Reading mutations in a nanobody against a glyoxalase

The target is a glyoxalase from Streptomyces lydicus: MTVLKTYARLWTEDLDRALPLLQQLTGAQLDLRLAFQDVELAALGNFLVIAGPAEERAKYAHASATVVVEDLDDLQTTLKAADATVTTPATAGPTGRFLYARHVDGAEIEYVEWAPELRRRLLGR

The starting nanobody, numbered sequentially along its chain: EVQLVESGGGLVQTGDSLRLSCAASGSAFDFAFSAWFRQAPGKQRELVARVSTNRKAEYADFAKVRFTISRDTAKQTVYLQMSSLRPEDTAVYYCAVHLLTDDYWGQGTQVTVSS

Computed backbone of the complex, before any changes:
């Protein structure tokens, strides 16, 4: 299986203001909370909340989802075969590796491969 | 694994300033929320200040005017600048870091403010 988890992206000014409703709606506990560049990020249920000043969170608005995959190299091969464009090459990030790709239909998605220890912690496998 | 070592505590007089430091092993602060907590004898541990990015620091009410949290990512260090210290600031001060799914704590450093 290529896809392990999908997060819908949400953009807000204040992370702590946004999280209570999402916790109520999902019944979930927070998966992750981190600071990256000039935004704060929280993963909860199937939401990725991106918080910060409008100019900073706007840098993330081009992608509609964050999709966790088992193997980013296999994903890249599949994306190239489907004529998708890698718009940000595979890069080391706080949870492992990530890239951005634009599909032929215009959708842009962040694809993430979690470090093995984090994947095991969050998914049990 | 993250290890945190606080320093800078000590005995001072009312009105003095102190700067606490918390040094982390590894790249603990690149993606982390960093905080200072304090615990006075017989009291619950309470948040003093928290910082996650260069633009977002939060302070407890008692700290908003007199204390400043900051961090130096290159040195992997978070600081608490305390000014206009009062006897009621006497406590053990703890550095804390939240990194992804995990919380890490230092051993604490004693601050004692005499009249």

Every structure and binding outcome described here comes from computation, and none has been measured.

What happens when the binder takes F29Y in CDR1 and S52R in CDR2?

Prediction: The design ranks better and becomes the parent sequence. F29 had no steady contact, whereas Y29 rests against target G93 and P94 and hydrogen-bonds to the G93 backbone. S52 hydrogen-bonded to target E40, and the longer, positive R52 forms salt bridges with both D16 and E40, although it lies near the target's positive R33. The pose also shifts: binder F31 loses its contacts, binder A32 settles against target R33 and L34, and binder N54 bonds to the backbone of target D38. Either mutation, or both, could be responsible.

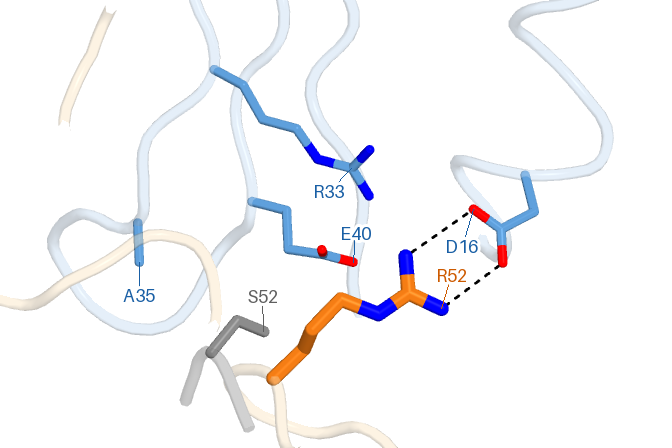
S52R near target D16, R33 and E40, with the old side chain gray, the new one orange and target residues blue. In every panel, a dashed line is a polar contact in that particular model; some don't hold up in repeat predictions, and the text doesn't count them.

How does Y29V fare together with L100E in CDR3?

Prediction: Affinity falls sharply, and the model cannot place the binder reliably. Valine lacks the ring and hydroxyl of Y29. L100 lay against target L32, L34 and P94, a greasy patch that probably suits a charged glutamate poorly. The two effects cannot be separated, and the parent sequence stays.

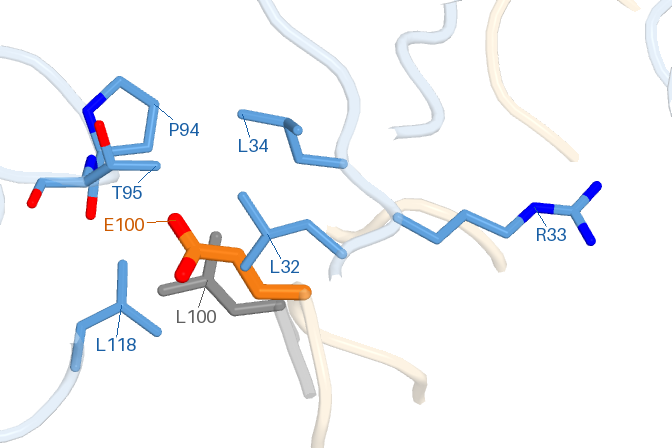
L100E laid onto the parent's pose, near target L32, L34 and P94.

What does R55K do in CDR2?

Prediction: The rank is essentially unchanged, and R55 is retained. Arginine formed salt bridges with target D14, D16 and E40, while lysine reaches only D14. The full network therefore seems dispensable.

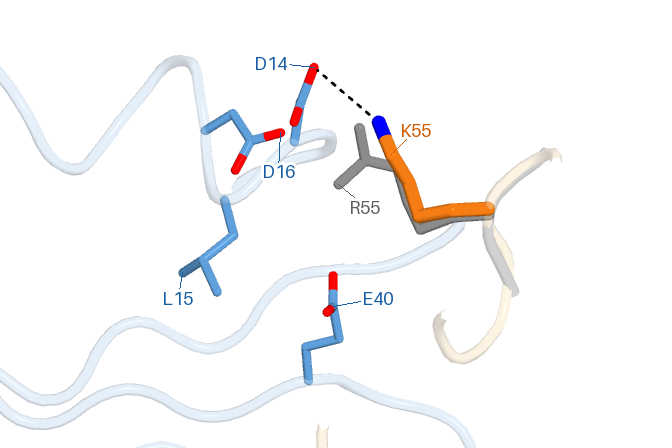
R55K beside target D14, D16 and E40.

What follows from T53I in CDR2 with T101E in CDR3?

Prediction: The binder is expected to bind far more weakly, with no dependable pose, so both are dropped. T53 touched target D38, and T101 touched L122 on a target helix. Isoleucine may crowd the first site, or glutamate may be unwelcome beside a leucine.

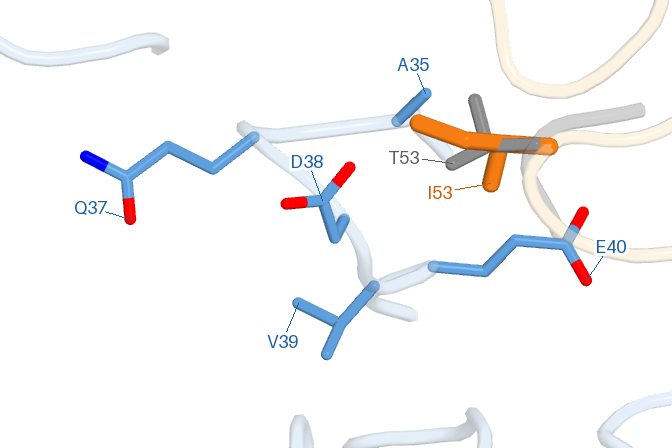
T53I near target D38, V39 and E40.

How does the binder respond to R55Y?

Prediction: It ranks about level with the parent sequence, which is kept. The salt bridges disappear, but tyrosine lies against target D14 and D16 and hydrogen-bonds to D14 and the backbone of L15 and D16. These neutral contacts apparently make up for the lost charge.

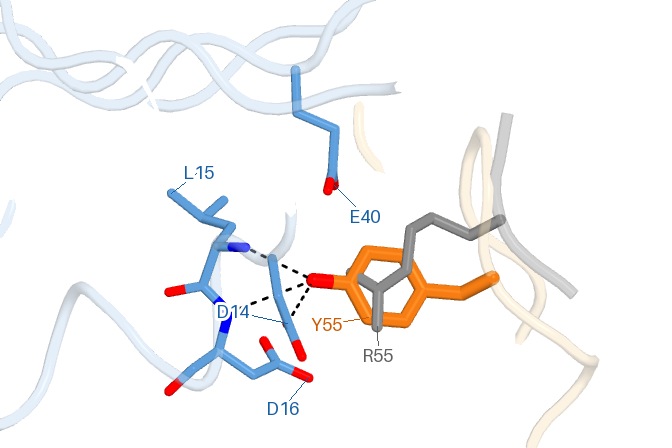
R55Y beside target D14, L15 and D16.

And A32V in CDR1 combined with R55W?

Prediction: The pair ranks much worse, leaves the pose uncertain and is discarded. A32 sat against target R33 and L34, where a branched valine may fit awkwardly. Tryptophan has neither arginine's charge nor tyrosine's hydroxyl to offer the acidic patch around target D14. Either could explain the fall.

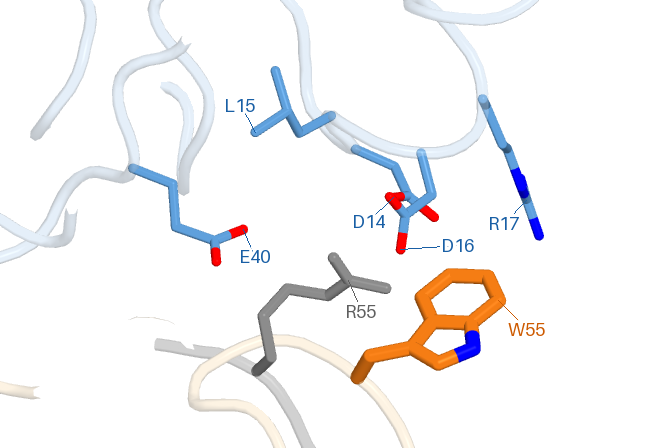
R55W near target D14, D16 and E40.

What comes of making Y29F, T53D and the CDR3 mutation H98S together?

Prediction: Computed affinity drops steeply, no reliable pose emerges, and the parent sequence stands. F29 lacks the hydroxyl that bonded to target G93, D53 brings a negative charge toward target D38, and S98 removes the ring that lay against target R33. Each is a plausible cost, but this step isolates none.

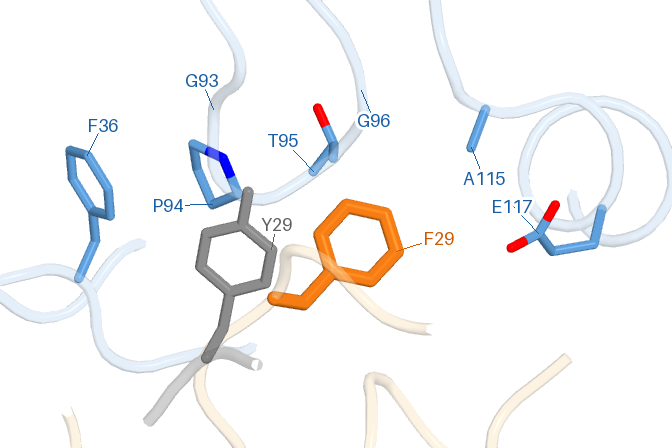
Y29F near target F36, G93 and P94.

What about N54L alone, in CDR2?

Prediction: The design ranks far worse and has no trustworthy pose, so N54 stays. Asparagine hydrogen-bonded to the backbone of target D38 and touched P53. Leucine is similar in size but its side chain cannot make such a bond, which suggests that this polar contact helps anchor the loop.

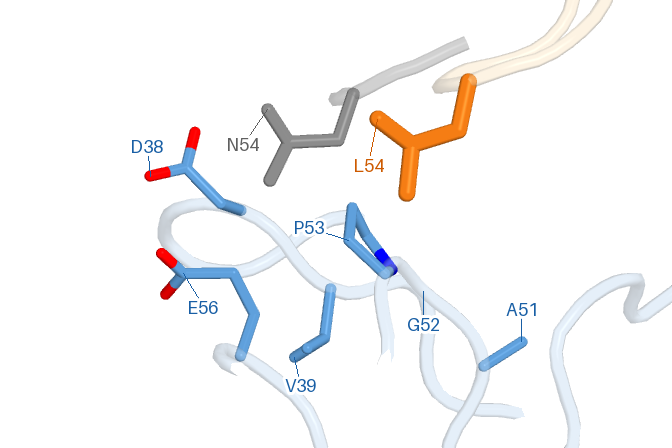
N54L near target D38 and P53.

Where does T101I take the design?

Prediction: It is predicted to bind more tightly, and this becomes the parent sequence. Threonine touched only target L122, while isoleucine also reaches L32, L118 and R121. Neighbouring binder L100 gives up its contact with target L32, but the larger nonpolar side chain at 101 probably fills this leucine-rich corner better.

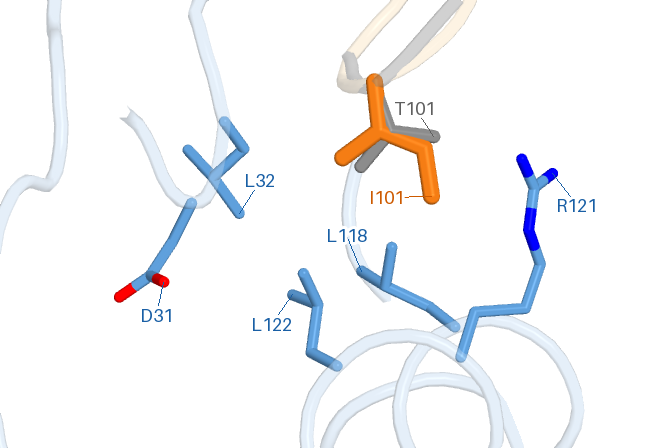
T101I among target L32, L118, R121 and L122.

What is the effect of A32F?

Prediction: Affinity rises greatly, and F32 is carried forward. The ring keeps alanine's contacts with target R33 and L34 and extends to L15 and E40, probably filling space that a methyl group left empty. Nearby, binder H98 gains a hydrogen bond to target R33, and binder R52 no longer sits close to that like charge. Bulk alone is thus an unlikely explanation for the earlier result with A32V.

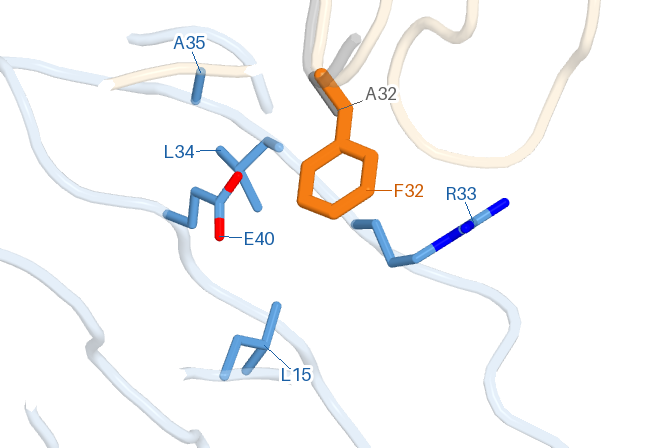
A32F among target L15, R33, L34 and E40.

How do T53V and E58D in CDR2 fare with L99Y in CDR3?

Prediction: The design ranks better, and all three enter the parent sequence. V53 keeps threonine's contact with target D38 and adds E40. Position 58 has no steady contact before or after, and position 99 only trades a glancing touch on target R33 for one on P94. V53 shows the clearest structural change, but the credit cannot be assigned.

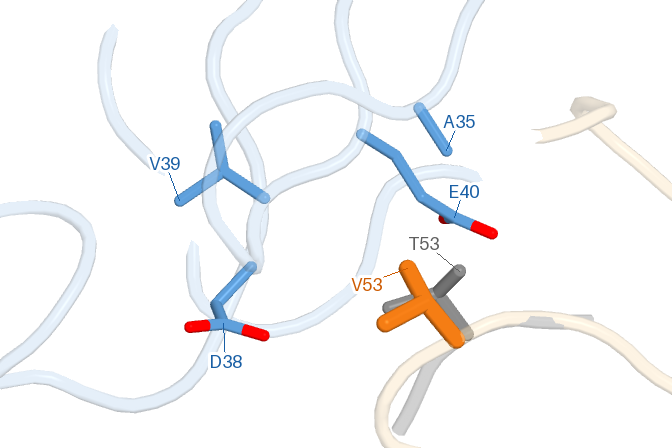
T53V beside target D38 and E40.

What happens with H98W?

Prediction: Modelled binding is much weaker and the pose becomes unreliable, so histidine remains. H98 both leaned on target R33 and hydrogen-bonded to it. Tryptophan can stack against arginine, but it is larger and lacks histidine's accepting nitrogen. The site seems to suit a compact polar ring.

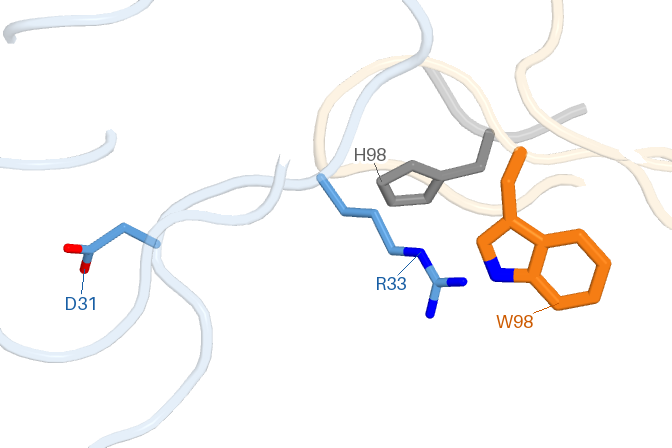
H98W near target D31 and R33.

What does F32I do?

Prediction: It ranks far below the parent sequence and is set aside. Isoleucine still touches target R33, L34 and E40 but misses L15. Binder H98 loses its hydrogen bond to target R33, binder R52 is again close to that arginine, and binder L100 and I101 lose some packing. Being hydrophobic is apparently not enough here, and the reach and flat shape of the ring seem to matter.

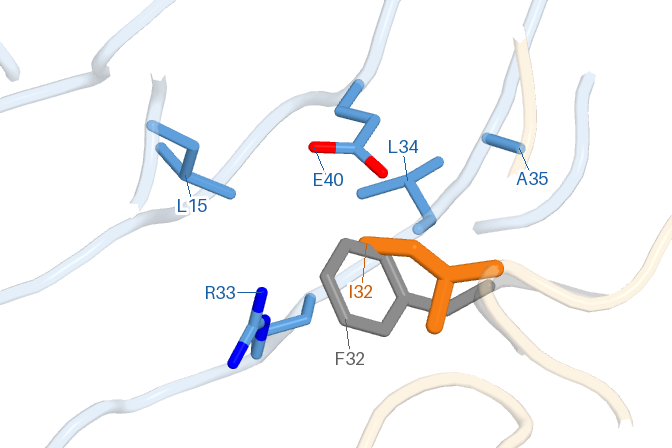
F32I among target L15, R33, L34 and E40.

How about Y29F with F32P?

Prediction: The computed affinity falls a long way, and neither is kept. F29 still lies against target F36, G93 and P94, as Y29 did, but lacks the bond to G93. P32 gains target A35 and loses L15, while binder R52 and V53 lose their hold on target E40 and binder H98 its bond to R33. The resemblance to F32I makes proline a suspect, though the missing hydroxyl may contribute.

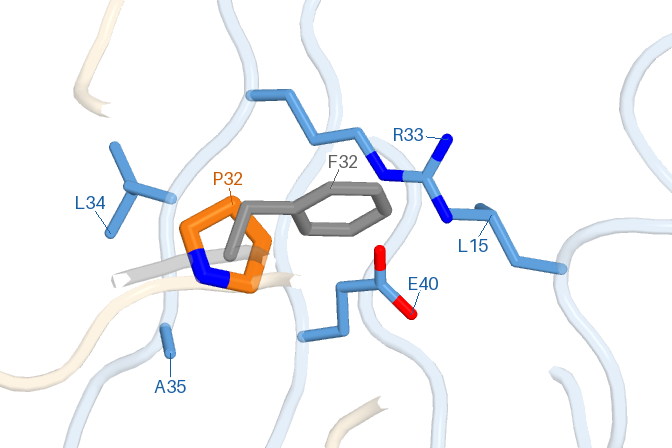
F32P among target L15, R33, L34, A35 and E40.

What does Y29H bring on its own?

Prediction: The binder ranks worse, so Y29 stays. Histidine makes no steady contact, giving up both the packing on target F36, G93 and P94 and the backbone hydrogen bond. Its smaller, more polar ring probably cannot span this surface as tyrosine does.

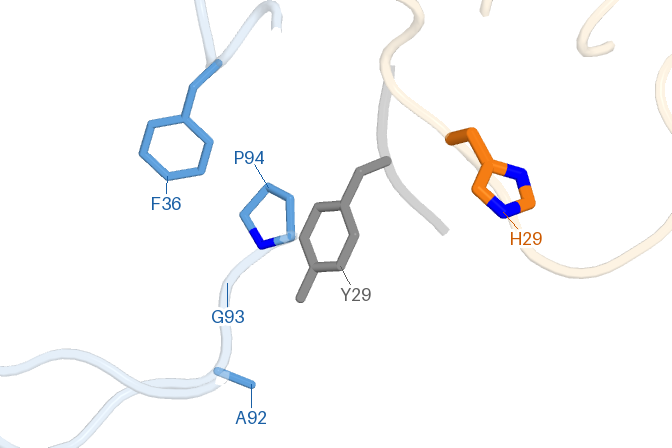
Y29H near target F36, G93 and P94.

What results from Y29L, R52L and R55K together?

Prediction: The variant is expected to bind much more weakly, cannot be placed with confidence and is not adopted. L29 lacks tyrosine's ring and hydroxyl, and L52 cannot form arginine's salt bridges with target D16 and E40. R55K made little difference in an earlier parent sequence, so the leucines are the likelier causes.

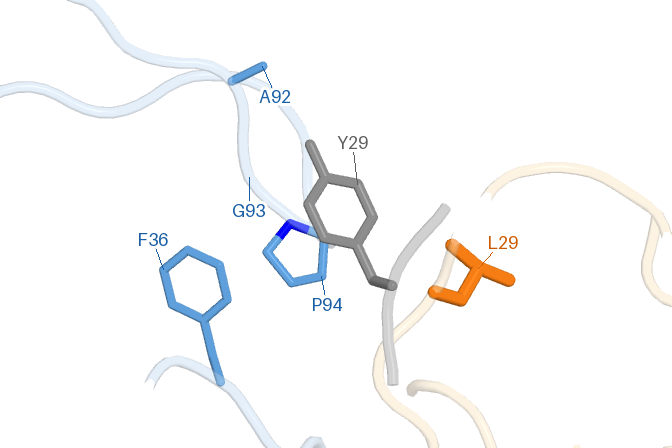
Y29L laid onto the parent's pose, near target F36, G93 and P94.

The best design overall carries F29Y, A32F, S52R, T53V, E58D, L99Y and T101I. It ranks far better than the start, and its interface is modelled with confidence.

Its sequence is: EVQLVESGGGLVQTGDSLRLSCAASGSAYDFFFSAWFRQAPGKQRELVARVRVNRKADYADFAKVRFTISRDTAKQTVYLQMSSLRPEDTAVYYCAVHYLIDDYWGQGTQVTVSS

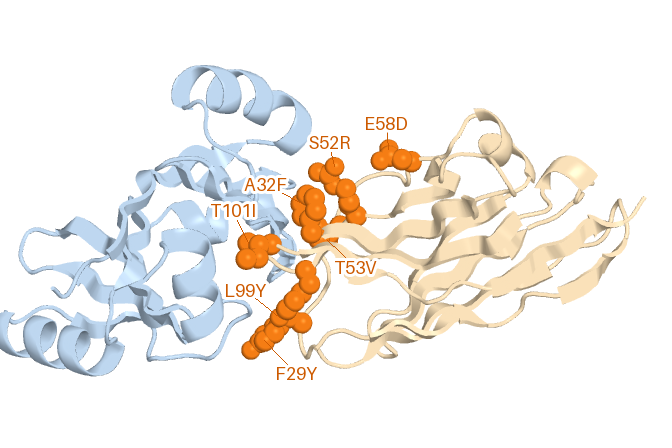
The whole final complex, with the target pale blue, the binder pale orange and side chains that differ from the start as orange spheres.

What, then, does this target want from a binder? The predictions favor nonpolar packing around the target strand bearing R33 and L34. Binder F32 reaches across it to target L15, L100 lies on L34 and bonds to the R33 backbone, and I101 fills the corner by target L32, L118 and L122. On the target loop at G93 and P94, they favor tyrosine at binder position 29, offering both a ring and a hydrogen bond.

Polar contacts complete the modelled interface: binder N54 with the target D38 backbone, H98 with target R33, R52 with target D16 and E40, and D102 with target R121, although D102 is never varied. Valine is accommodated at binder position 53, and position 55 accepts arginine, lysine or tyrosine about equally.

The predictions argue against isoleucine at binder position 32, histidine at 29, leucine at 54 and tryptophan at 98. With less certainty, since these appear only in combinations, they also discourage proline at 32, acidic residues at 53, 100 or 101, and removing the positive charge at 52.